Minibinder variants against a Leptospira PIN domain-containing protein

The target is a PIN domain-containing protein from Leptospira.

Target sequence: MKVYLSASFLVPLLQSDKKETIKNLLLTSIDSNTRFFTSVYSIHLVFTILGVVSAEKKKMILRNLEDLTDQIFPISMNEIRSELLLSEGLGLEQVSALNEGMDVFYHYGKDEFLNHPLLKIRNFLRETN

Starting binder: SGEERERMRERVRKNKRLLKLLERFHAFFAAFSTPDDMHSSSDVQFRRMIRNTQEAIAELEGILGE

A model of the two together, with the target as the first chain:
């Protein structure tokens, strides 16, 4: 199973008040067949959302993401053009996940993504309630 | 039997992958842990799962003679 780690999922894991709940949910579902992925765009979003963090902290986050994931995808013009064509309902992270053949997209938040027949959305916030 | 031993080898490979995933997630969380996080129930559970996976690998490799 190929899993895309979105910025909305990664940011709560880096902050203290939500990570305990998400960690417990991961322990119940992680298995040897699970492979994790993200993209350079999701990493950029993580750093944008976290705001002012030291260069040392950014390097540590990146190193840990490189170790956690099987691959961090580049974003090409193909993804950007695909996002423009699908301008309603899908963001660039979801387009990247679709283009790279991900099975599941990990999310944490009140926002709901539009359903796509080829990409399951797992919203960890809904599982905490 | 040869089939039973191959099933055990597959379980070793699966447990080694699981161990690697658990260790990477534990390291990811630990990079941003506070002292309170180091005593959390989830941290205890992660460490327990890592230990159990290591023990399963050792048991299976002992049976296989590998």

All structures and binding changes described here are computational predictions, not experimental observations.

The first design is F29E+S41Q. In the starting binder, F29 rests against target L13 and K23, and S41 hydrogen-bonds to target E20. The variant is predicted to bind about as well as the start. E29 trades the L13 contact for a salt bridge with K23, and Q41 holds E20 through a backbone hydrogen bond, so gains and losses may cancel.

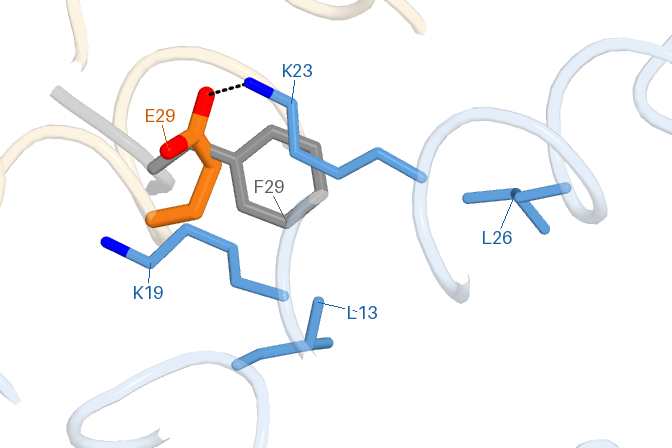
F29E beside target L13, K19, K23 and L26, with the old side chain gray, the new one orange and target residues blue. Throughout, dashed lines are the polar contacts of just the one model drawn; some don't hold up in repeat predictions, and the text doesn't count them.

L18N+F32E replaces binder L18, which touches target D31 and S32, and F32, which lies against target L14, K57, M60 and I61. Modelled binding is weaker than for the start. No reliable pose emerges. A charge on that largely hydrophobic patch is a plausible cost, but the two changes cannot be separated.

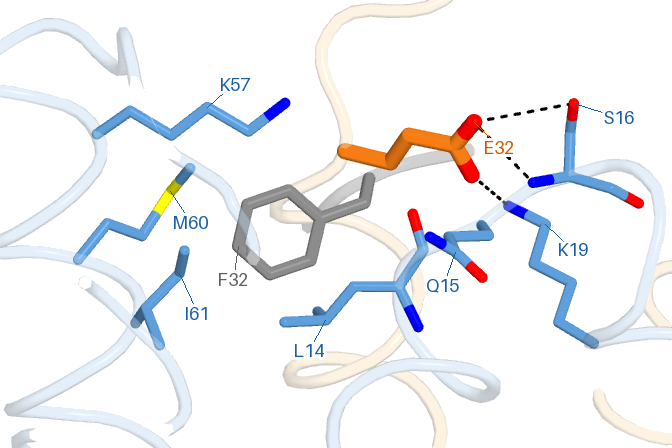
F32E with target L14, K57, M60 and I61.

R24K alters an arginine that touches target D67 and L68 and hydrogen-bonds to the D67 backbone. The complex is expected to hold as before. Lysine makes the same contacts, suggesting that either long, positive side chain serves.

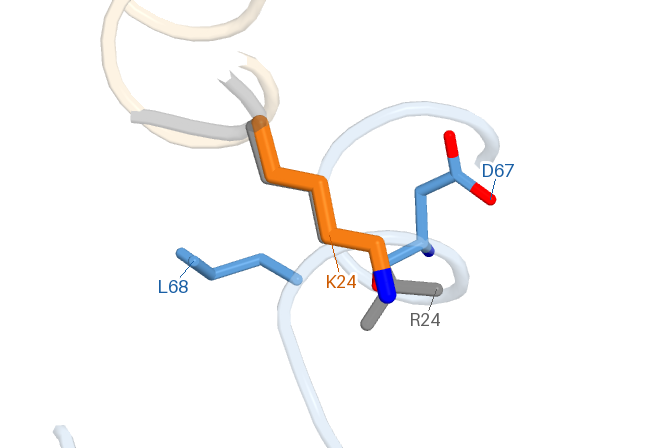
R24K with target D67 and L68.

L21V shortens a binder side chain resting on target I30 and F36. The predicted effect on binding is neutral. V21 keeps only I30, while binder R24 gains a salt bridge with target D70 that may compensate.

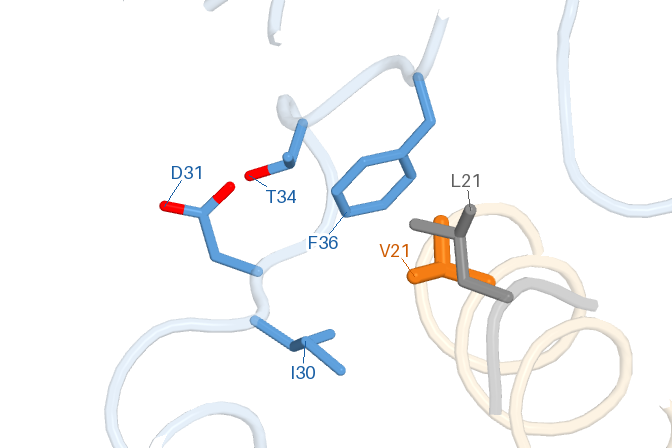
L21V with target I30, D31, T34 and F36.

Q45S changes a residue that only grazes target N24 and L27. With it, modelled binding should persist about unchanged. S45 still brushes L27, and there was probably little to lose.

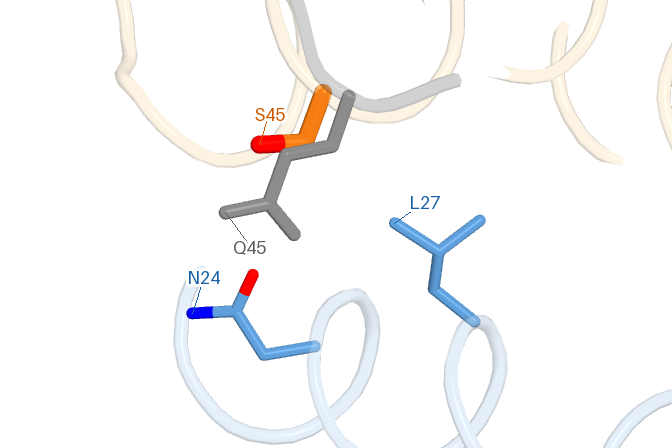
Q45S with target N24 and L27.

F25I, again made on the start, removes a ring lying against target L26, I30, F36 and L68. Predicted binding appears enhanced, and this becomes the best design so far. I25 keeps only I30 and F36. Binder Q45 settles onto target L27, while binder R24 and A31 lose some packing. A smaller hydrophobic side chain may let the helices seat better.

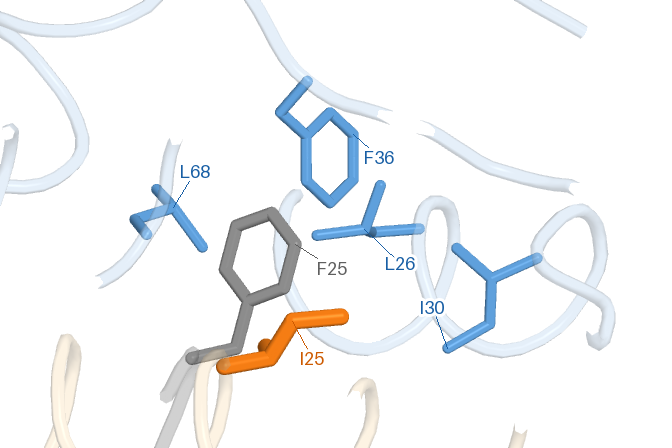
F25I with target L26, I30, F36 and L68.

S40R, added to F25I, replaces a loop serine that hydrogen-bonds to target E20. The variant is predicted to bind about equally well and is not kept. R40 leans on E20 without forming a salt bridge, and new contacts elsewhere may offset the lost hydrogen bond.

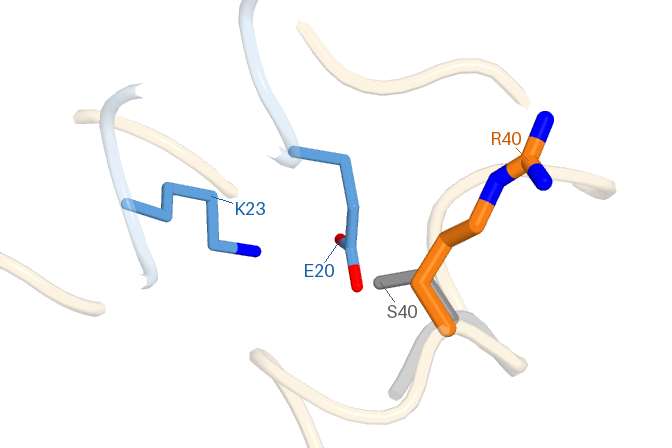
S40R with target E20 and K23.

R17L+L18H faces a target loop, where binder R17 skims S32 and N33 and binder L18 touches D31 and S32. This design is computed to bind less tightly than F25I alone. L17 still skims S32 and H18 adds target I30, so the contacts do not explain the drop.

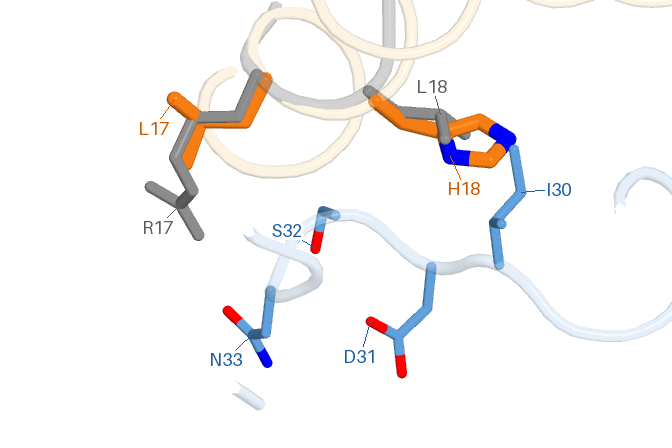
R17L+L18H with target I30, D31, S32 and N33.

F28Y+F32L alters two rings on the binder's first helix. F28 sits against target L13, N64, L65 and L68, and F32 against target L14, M60, I61 and N64. The modelled complex weakens. Its pose is too uncertain to read, but a hydroxyl among leucines, a smaller residue at 32, or both could be responsible.

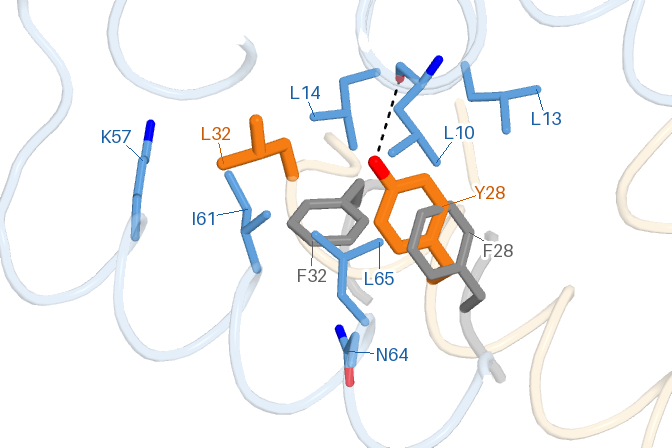
F28Y+F32L with target L13, L14, I61, N64 and L65.

R17F+D43T changes the arginine that skims target S32 and N33, along with an aspartate that has no lasting target contact. The predicted effect, judged against the best design so far, is a reduction in binding. F17 only brushes S32, and T43 gains a hydrogen bond to target K23. Both designs with a hydrophobic residue at 17 fare worse, perhaps because it stays exposed, though neither isolates that change.

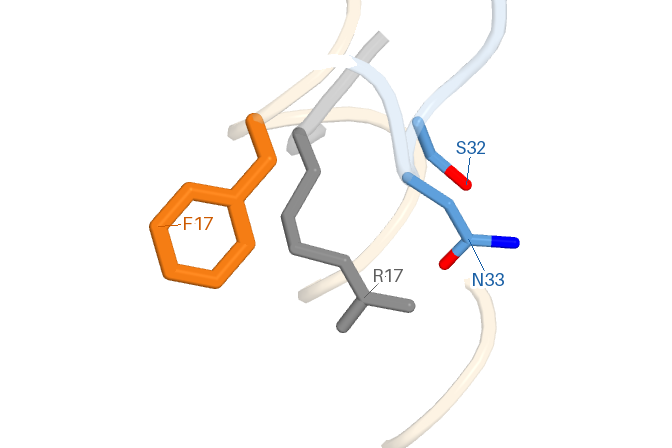
R17F with target S32 and N33.

R24M removes an arginine that, in the F25I design, hydrogen-bonds to the backbone of target D67 and L68 and forms a salt bridge with target D70. When it is applied, binding is expected to weaken. M24 makes only glancing contact with D67 and L68. Methionine offers length without charge or hydrogen-bond donors, which likely matters beside these acidic residues.

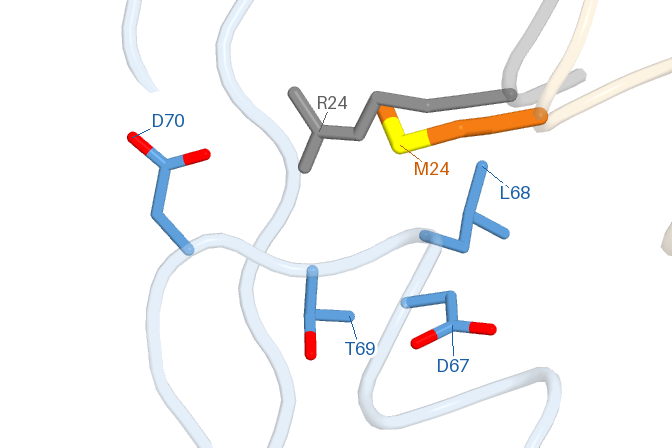
R24M with target D67, L68, T69 and D70.

R24Y puts a ring in place of the same arginine and its links to target D67, L68 and D70. Computed binding appears diminished. The binder cannot be placed with confidence, but the lysine, methionine and tyrosine results together suggest a preference for positive charge here.

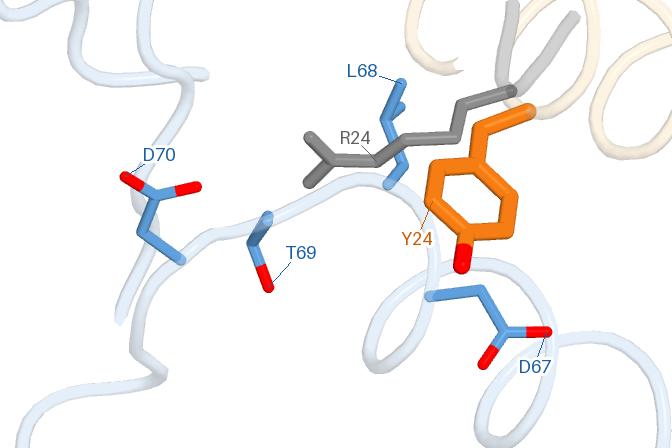
R24Y with target D67, L68, T69 and D70.

F46V trims a residue on the binder's third helix that rests on target L27. The variant is predicted to bind far better, and F25I+F46V is carried forward. V46 still touches L27. Binder F29 loses target L13 and gains L27, and binder S42 adds a backbone hydrogen bond to target N24. The bulky ring may have kept its neighbors from settling against this target helix.

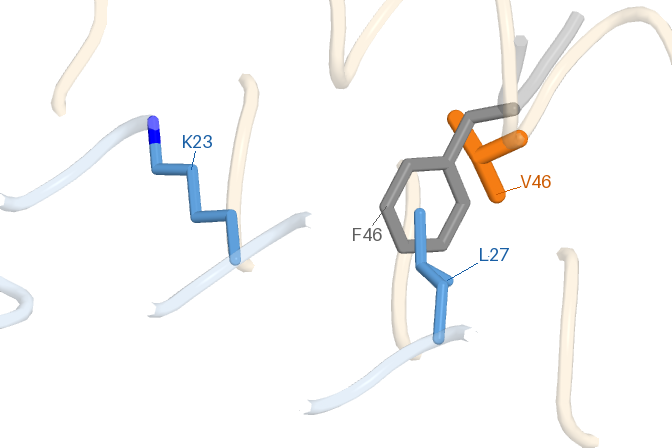
F46V with target K23 and L27.

D37E+D43M replaces two binder aspartates: D37 forms a salt bridge with target K19, and D43 has no steady partner on the target. This design is modelled to bind more tightly than the best design so far, and both changes are kept. E37 retains the salt bridge, M43 makes no lasting contact, and binder F32 gains a backbone hydrogen bond to K19, although that bond also appears in weaker designs. Glutamate's longer reach or the loss of charge at 43 could help, but neither is tested alone.

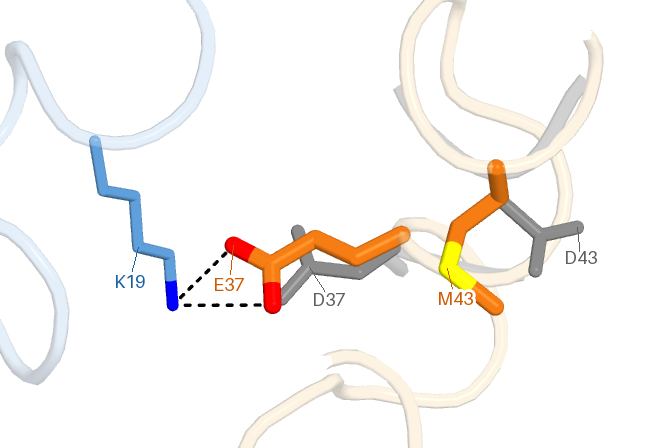
D37E+D43M with target K19.

R11E+R24K changes binder R11, which has no stable target contact, and R24, now paired with target D70. The complex is predicted to hold about as before, and the pair is not kept. E11 makes no steady contact either, and K24 loses the salt bridge and only grazes target D67 and L68. Positive charge nearby may matter more than one particular pairing.

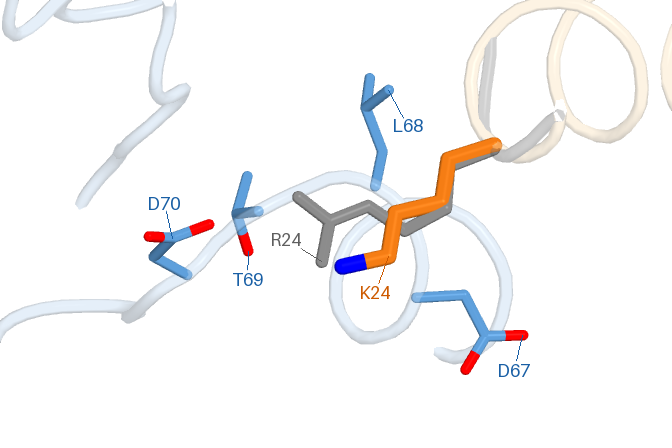
R24K with target D67, L68, T69 and D70.

K14Q+L21V alters binder K14, which lies on target S32, and L21, which meets target I30, T34 and F36. The computed effect on binding is neutral, so the best design so far stands. Both new residues touch the target only lightly, but binder R17 and L22 pick up target S32 and I30 respectively, possibly filling in for them.

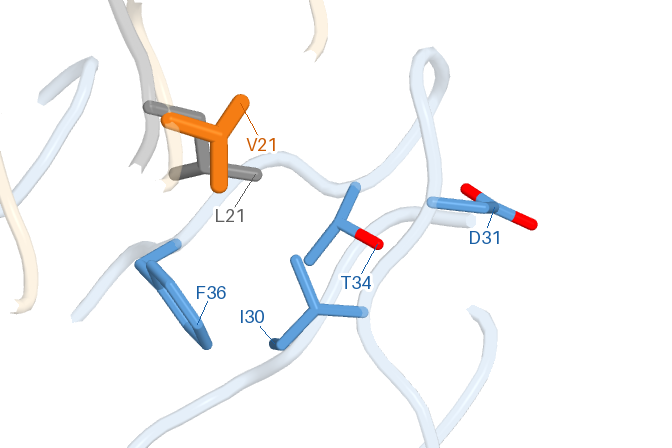
L21V with target I30, D31, T34 and F36.

F32L+S41A replaces the ring that sits against target L14, M60, I61 and N64, and a serine that hydrogen-bonds to target E20 and N24. With both applied, binding is expected to weaken. L32 reaches only target L13 and L14 and loses the backbone bond to K19, while A41 loses the serine's hydrogen bonds. Binder F28 also slips off L13 and L14, and binder S42 loses its bond to N24. Either change could account for the decline.

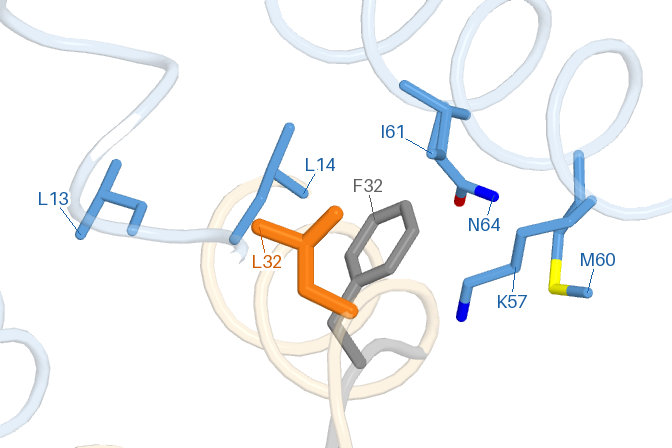
F32L with target L13, L14, M60, I61 and N64.

The best design overall is F25I+D37E+D43M+F46V, which is predicted to bind far better than the start and has a confidently modelled interface.

Final binder: SGEERERMRERVRKNKRLLKLLERIHAFFAAFSTPDEMHSSSMVQVRRMIRNTQEAIAELEGILGE

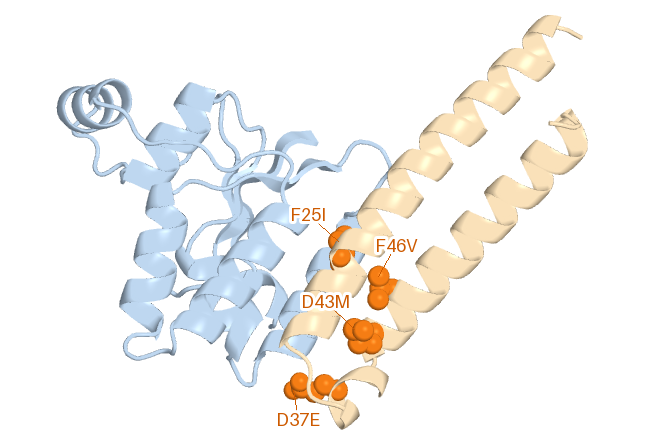
The final complex, with the target pale blue, the binder pale orange and the side chains that differ from the start as orange spheres.

For this target, the predictions favor keeping binder F28 and F32 on the largely hydrophobic surface formed by target L13, L14, M60, I61, L65 and L68. Every design that replaces F32 fares worse, though always alongside a second change. Smaller branched side chains do better than phenylalanine at two other binder positions: isoleucine at 25, against target I30 and F36, and above all valine at 46, against target L27.

Around that core, the predictions favor a positive residue at binder position 24, near target D67 and D70. The best design also pairs an acidic residue at 37 with target K19 and uses serines at 40 to 42 to hydrogen-bond with target E20 and N24. Binder positions 14, 21, 40 and 45 tolerate the changes tried. The things to avoid are an uncharged residue at 24, bulky rings at 25 and 46 and, less certainly, a smaller or charged residue at 32, hydrophobic residues at 17 and polar ones at 18.